The binder covered a largely nonpolar surface of an HTH cro/C1-type domain-containing protein from Actinomyces, made up of helices, a short strand and neighboring loops. All structures and outcomes here are computed predictions, unverified by measurement.

Target: MSEGDGAVRSGEFKTWRERLGLTISTMAALLGVSETTVKAWDKGRHRIPVGAAEEVELLRAYTRRCVDAVVDAATQAETPMVLVWHLTEEMPPGPARTLGATWWRAVAAAAQERVSGIAIGYAAELDEVTGSRDRTLSEAIGPSVLPPPK

Starting binder, 92 residues: SEDDEDDAFFFALLMSMFLFFPPTKSTPERVEKMIEIIAERLSKYLSERQVRIVVIVLRSVLRHVYGYSDEEADEFVEKFLRLLEEYRRRYQ

Here is the predicted structure of the unmutated complex.
Amino acid sequence: MSEGDGAVRSGEFKTWRERLGLTISTMAALLGVSETTVKAWDKGRHRIPVGAAEEVELLRAYTRRCVDAVVDAATQAETPMVLVWHLTEEMPPGPARTLGATWWRAVAAAAQERVSGIAIGYAAELDEVTGSRDRTLSEAIGPSVLPPPK
Amino acid sequence: SEDDEDDAFFFALLMSMFLFFPPTKSTPERVEKMIEIIAERLSKYLSERQVRIVVIVLRSVLRHVYGYSDEEADEFVEKFLRLLEEYRRRYQ
């Protein structure tokens, strides 16, 4: 099998990109290619290079490890809950923000599928439900925990 | 109960923070630095119940994201608890 035969078909690439919740823009940034290139891979116009296929597998493995961590922690908690964000811009800085809000929601969903007792909610929903209006999630974690924005 | 809801809220917060800070190629030195930052920043806010939740989440991240053994994860958790106690004394 030649080096040009990529390890993954375009349909499989698109399926895994969407399953991981990675946007075209985010995938392009992670792989160091243009969005046009990712769109072409999605549509089957070009073969997926072996190097790109290998990076997707690393992303899949990392995502599985994140799901495993959430599941392991959740099975030890009385009322497990996973906080998610609507927009990537709302997320704290860090590796998960680089992957994006849709990626993190995909992680949360995968964990919930394994541990049905996990609740998933937005920060605003959790503040409203808990009656902690005087102490919001932003105040609780504040700048003292999160790195400053670039 | 209300206490249970507060713990779930704090658990969700901690899960987000710990999972958002795993480096893809961690060294023990990076992990120790992360633990020190968390202990320092949260020393004023954590009840004993919340400390147990932090330990659960921290251990799960060390085991699954960083790939440490049970024994290695326990060593890091011990360091976290010692640093937490040290910072609590400083901020009394």

The binder initially met this surface mainly through helices 1 and 3. Each variant was built on, and compared with, the best design so far.

## Variant 1

F9I+F11A+L19M+H64N was predicted to make the binder bind much worse. No reliable pose emerged. In helix 1, F11 had lain against target A73, A74, A77, P80 and M81, a patch alanine could hardly cover. In helix 3, H64 had hydrogen-bonded to target D72. Either loss may have mattered.

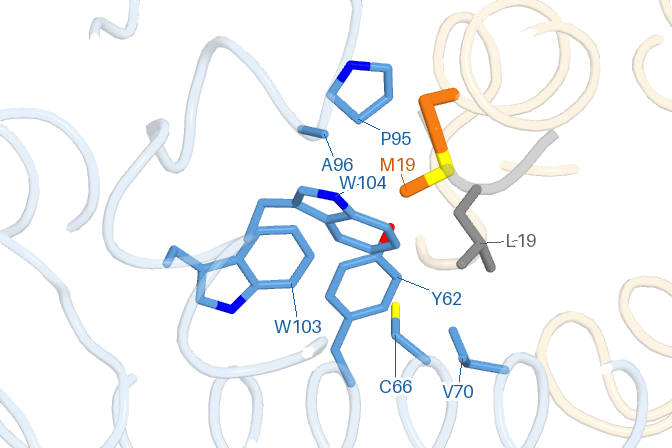
L19M overlaid on the earlier pose near target C66, V70 and W104, with the old side chain gray, the new orange and target residues blue. Throughout, dashed lines are the polar contacts of just the one model drawn; only those that persist from model to model count as bonds in the text.

## Variant 2

M15F+T24G was strongly unfavorable for predicted binding, and the binder's placement became uncertain. Flexible M15 had fitted against target V70 and A73, where a rigid ring might fit poorly. Loop residue T24 had no stable contact, though glycine could have loosened the loop.

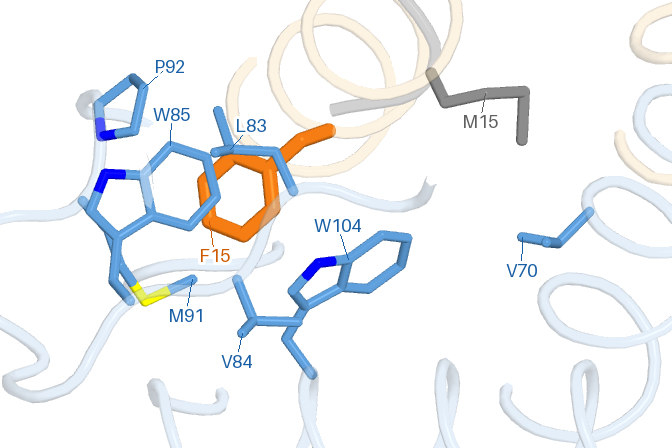
M15F overlaid on the earlier pose near target V70, L83 and W104.

## Variant 3

The complex with the E5D+F20Y+R41S+V57T variant was modelled as much less tight than the best design so far. Its geometry was unresolved. In helix 2, R41 had touched target V145 and hydrogen-bonded to the backbone of target S144, probably beyond serine's reach. E5 and V57 had made only marginal contact.

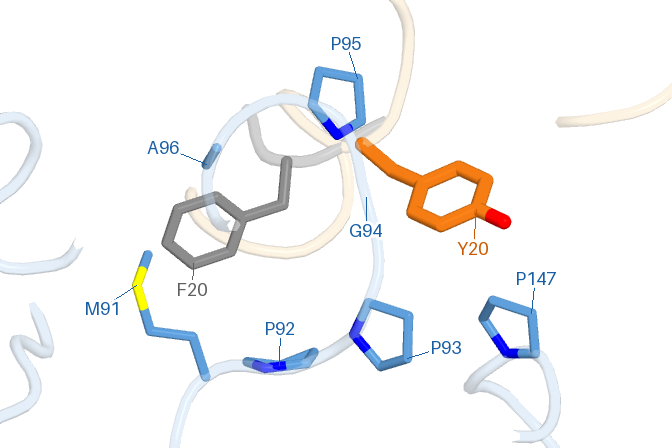
F20Y overlaid on the earlier pose near target P92, G94 and P95.

## Variant 4

With E5D+F20Y+I56V+S60G, predicted engagement was severely impaired, leaving no dependable pose. In helix 3, S60 had hydrogen-bonded to target D72 and the backbone of target A73. Glycine removed its hydroxyl and tends to destabilize helices, while valine shortened the side chain facing target A73 and Q76.

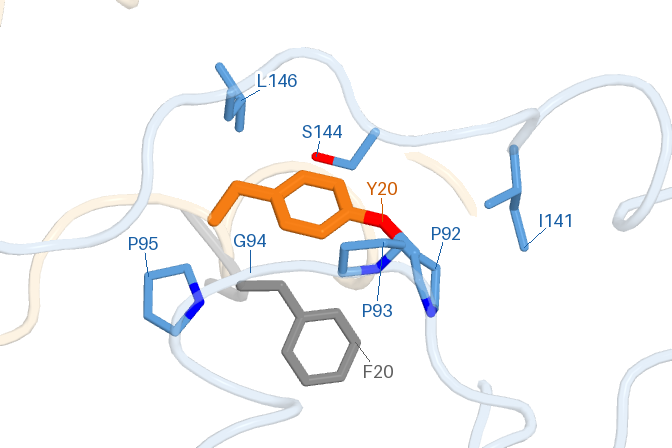
F20Y near target P92, P95 and L146.

## Variant 5

The sequence containing F9Y+F11Y+L19H+R49Y bound far more loosely in the prediction and could not be placed reliably. F9 had rested on target L126 and T130, and F11 on the alanine-rich patch. Burying tyrosine hydroxyls there may have been costly. L19 and R49 had lacked consistent contacts.

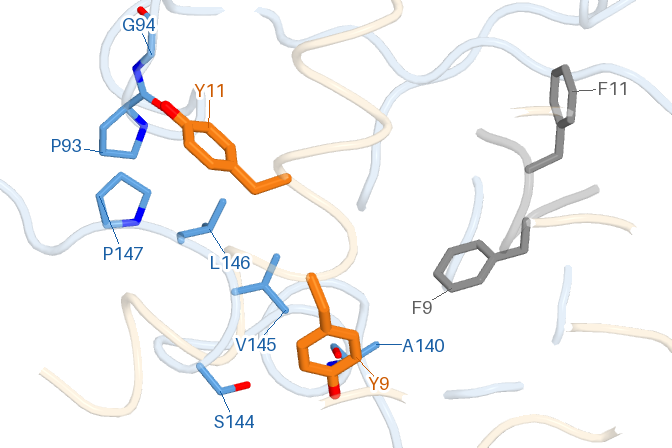
F11Y and F9Y overlaid on the earlier pose, with target P93, A140, V145 and L146.

## Variant 6

A12V+F20L+I56M+S60I was expected to leave binding much worse. No trustworthy arrangement was found. A12 had faced the target's M81–L83 strand, and S60I removed the hydroxyl beside target D72. Both positions gained branched side chains, possibly awkward in a closely fitted helix.

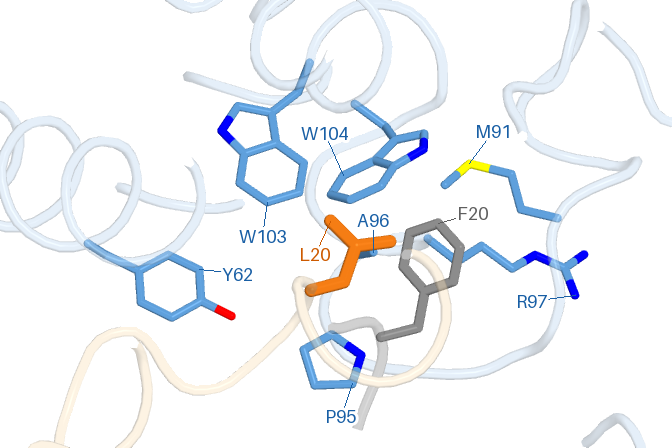
F20L overlaid on the earlier pose near target Y62, P95 and W104.

## Variant 7

M17L+F20H was unfavorable for predicted binding. The pose shifted: L17 reached target L146, where M17 had lacked a lasting contact, and H20 traded phenylalanine's contact with target P92 for G94, P95 and L146. Binder E2 gained a salt bridge with target R133. These added contacts did not explain the decline.

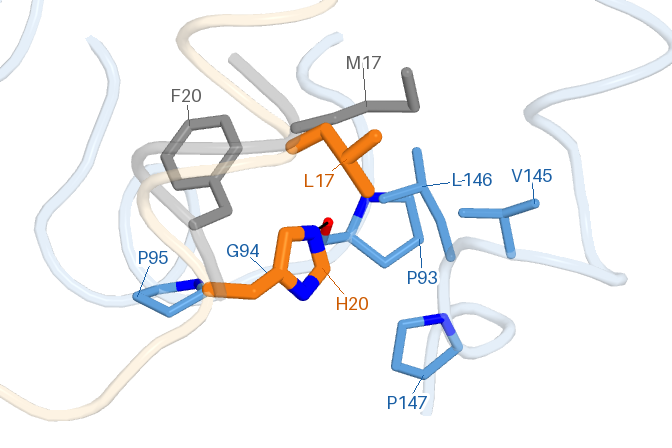
F20H and M17L near target G94, P95 and L146, with the old binder overlaid on the new pose.

## Variant 8

The A12M+V65I complex was computed to be less tight than the best design so far. Its pose was uncertain. Methionine added bulk against the target strand. Isoleucine enlarged binder V65, which had touched target C66 and made a backbone hydrogen bond to target R65. Either could have disturbed the fit.

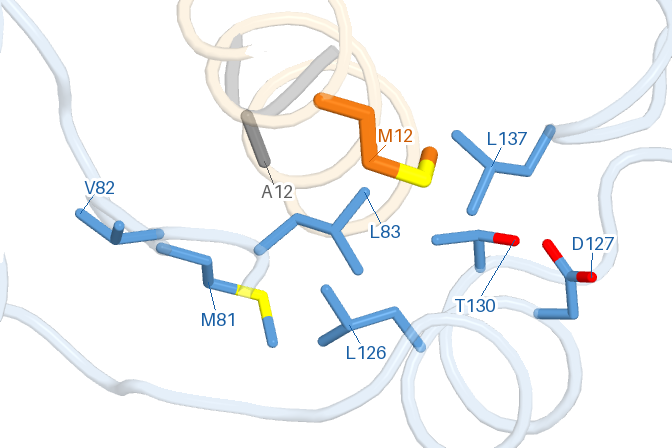
A12M near target M81, V82 and L83.

## Variant 9

With D4A+A12N+M17Y+F20P, predicted engagement was greatly enhanced, and the pose shifted. A4 touched target T79 without the aspartate's likely repulsion from target E78. N12 met target V82, L83 and W104 and, unlike alanine, hydrogen-bonded to the L83 backbone; an amide suits a strand's exposed edge.

Y17 reached target I141, G142 and V145. P20 left target P92 to lie against target Y62 with a backbone hydrogen bond, perhaps also stiffening the loop after helix 1. No mutation could be credited alone, and all four were carried forward.

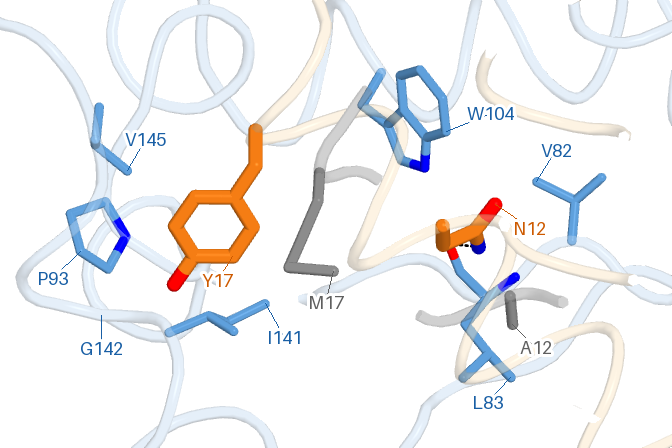
M17Y and A12N near target L83, W104, I141 and V145.

## Variant 10

The sequence containing N12F+P20I+T24M+Y45K was predicted to bind far more loosely. In a shifted pose, F12 still touched target L83 but lacked asparagine's hydrogen bond. I20 lost target Y62 and only grazed target P95. M24 left target P149, and K45 kept target T136 but lost A140. The missing hydrogen bonds plausibly contributed.

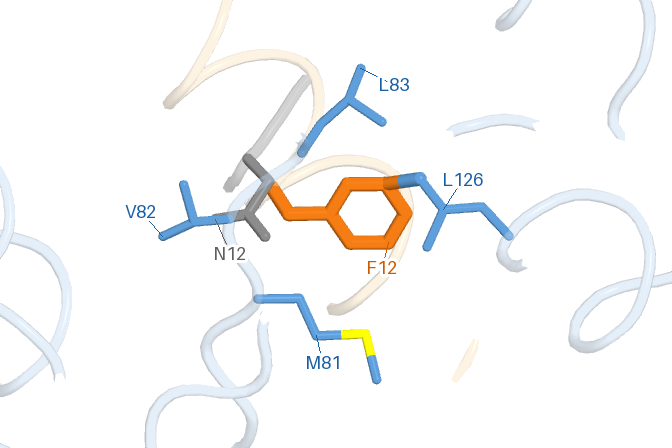
N12F near target M81, V82 and L83, with the old binder overlaid on the new pose.

## Variant 11

F9I+S16M made the binder bind better in the model. I9 kept target L83 and exchanged target T130 and D134 for L126, a more hydrophobic setting. S16 had only skimmed the target, whereas the longer, nonpolar M16 nestled against target W85, P92, A96 and W104.

Binder N12 added a hydrogen bond to the target M81 backbone, and F11 moved from target V70 to A74 and A77. Better nonpolar burial probably helped, though neither mutation was tested alone. Both were carried forward.

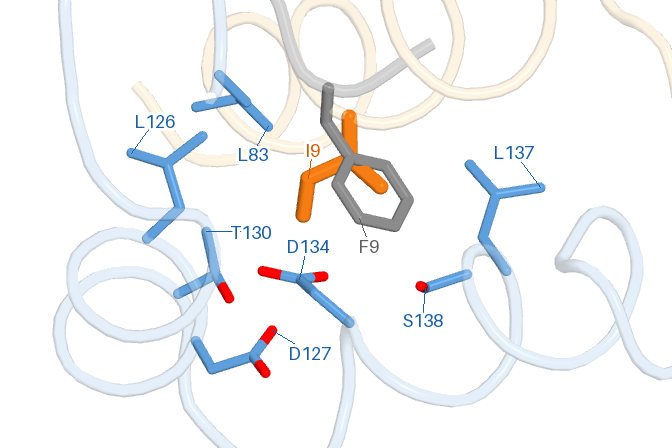
F9I near target L83, L126, T130 and D134.

## Variant 12

E2D+L13M+P22V+I56P was highly unfavorable for predicted binding. M13 made firmer contact with target P92 and S138, and V22 kept proline's partners, target Y62 and L99. However, P56 lost target A73, and proline may have distorted helix 3. Binder N12 also lost its bond to target M81.

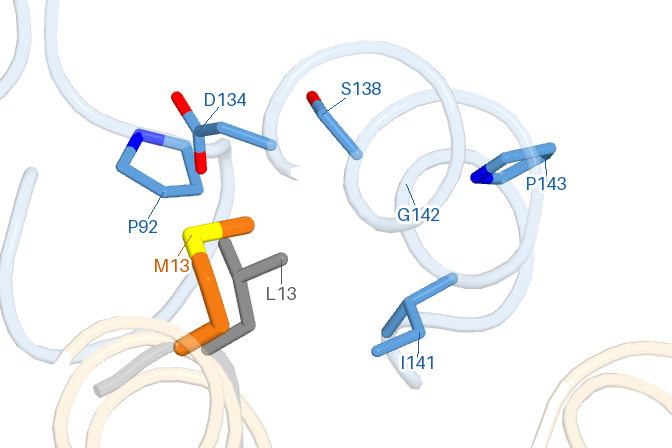
L13M near target P92, S138 and I141.

## Variant 13

The M15N+P22M complex was predicted to be much less tight than the best design so far. N15 retained target W104 but lost V70, a poor partner for a polar amide. M22 exchanged target Y62 and L99 for L58, possibly relaxing the loop. The pose moved, and binder N12 lost its bond to target M81.

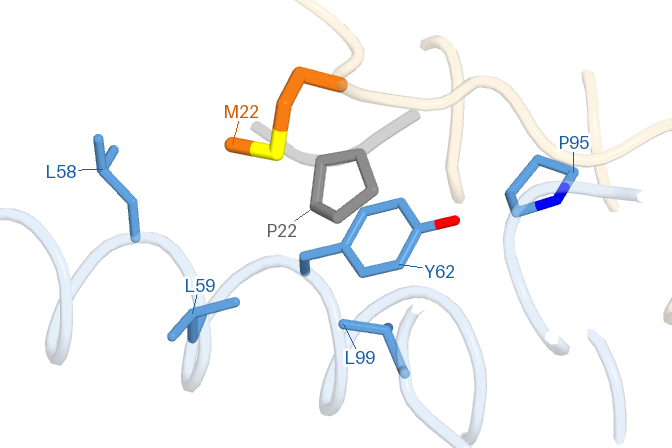
P22M near target L58, Y62 and L99.

## Variant 14

With E2H+N12L+R30G+V61E, expected engagement was badly impaired, and no clear pose remained. Leucine resembles asparagine in size, but its side chain cannot hydrogen-bond to the target strand. E61 put a charge near target A69, and G30 may have weakened helix 2.

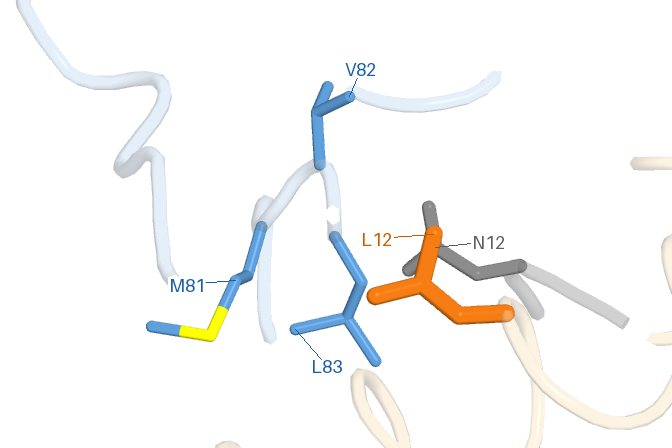
N12L overlaid on the earlier pose near target M81, V82 and L83.

## Variant 15

The sequence containing F10A+M16Q+P20V+F21P bound much more loosely in the model. Polar Q16 kept target W85 and W104 but lost P92 and A96. P21 retained target P95 and gained L99, but lost the phenylalanine's contacts with target G94 and P149. V20 preserved the backbone bond to target Y62, so that bond did not require proline. Reduced nonpolar coverage was a likely cause.

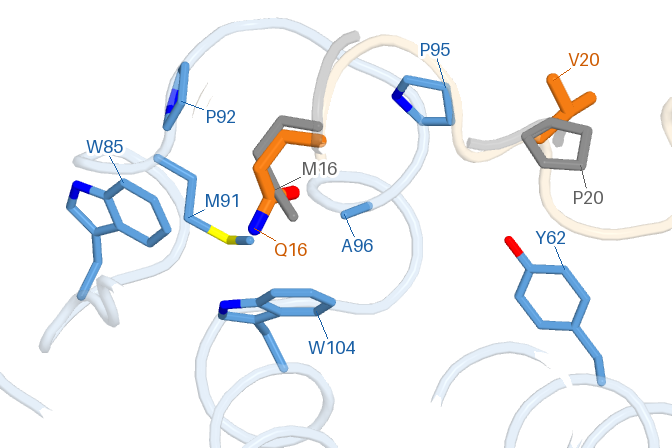
M16Q and P20V near target Y62, W85, P92 and W104.

## Variant 16

I37W+S60K+V61N+H64Y was predicted to make binding much worse, without a credible pose. S60 and H64 had both hydrogen-bonded to target D72. Lysine could in principle pair with that aspartate, but it and tyrosine may have been too long for such closely apposed helices.

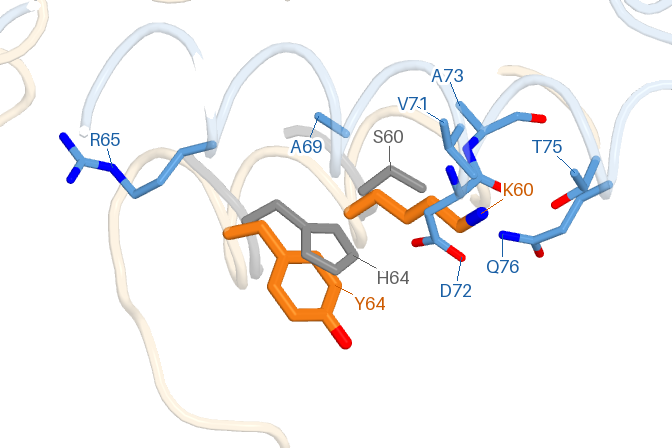
S60K and H64Y overlaid on the earlier pose near target A69, D72 and A73.

## Variant 17

I9M+N12Y+P22F+I56T was unfavorable for predicted binding. In a shifted pose, M9 lost target L83 and T56 lost target A73. F22 covered target L58, L59 and Y62. Y12 spread across target V70, A74 and P80–V82, replacing the strand hydrogen bonds with one to the A74 backbone. A large residue could therefore fit here, but the broader contact brought no net gain in this combination.

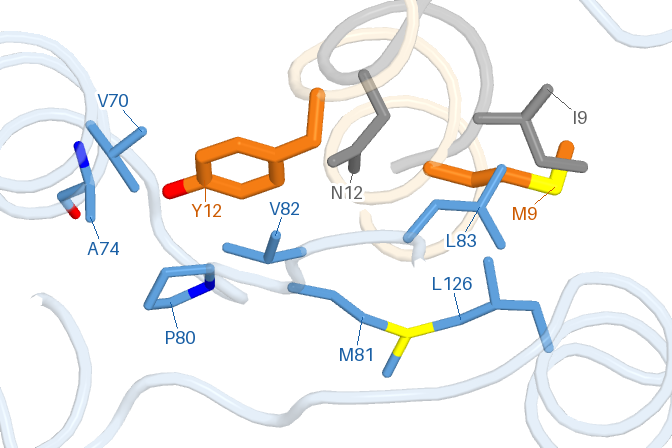
N12Y and I9M near target A74, M81, L83 and L126.

## The final design

Variant 11 was the overall best, carrying D4A+F9I+A12N+S16M+M17Y+F20P. It had a confidently modelled interface and was predicted to bind far better than the starting binder.

Final sequence: SEDAEDDAIFFNLLMMYFLPFPPTKSTPERVEKMIEIIAERLSKYLSERQVRIVVIVLRSVLRHVYGYSDEEADEFVEKFLRLLEEYRRRYQ

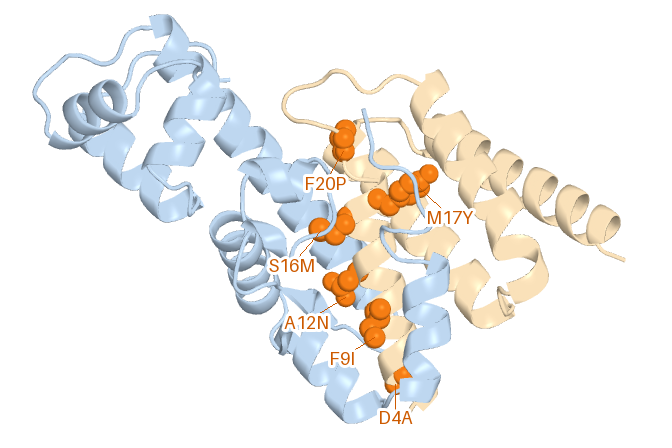
The final complex, with the target pale blue, the binder pale orange and side chains differing from the start as orange spheres.

## What this target wants

Because mutations always came in groups, these preferences are inferences. In binder helix 1, the predictions favored asparagine at 12, hydrogen-bonding to the backbone of target M81 and L83, surrounded by nonpolar side chains. These were I9 against target L83 and L126, F11 against target A73, A74 and A77, M15 against target V70 and W104, and M16 between target W85, P92, A96 and W104. The favored design also had an uncharged residue at 4, near target E78, and Y17 against target L146.

In the following binder loop, the predictions favored P20 and P22 by target Y62, with aromatic F21 over target G94 and P95. In helix 3, they favored keeping I56 against target A73, V65 against target C66, and polar S60 and H64 bonded to target D72.

The predictions argued against trading N12 for a hydrophobic or aromatic residue, polar amides at 15 or 16, proline at 56, and replacing the partners of target D72. New contacts at the periphery did not appear to compensate for losing these central ones.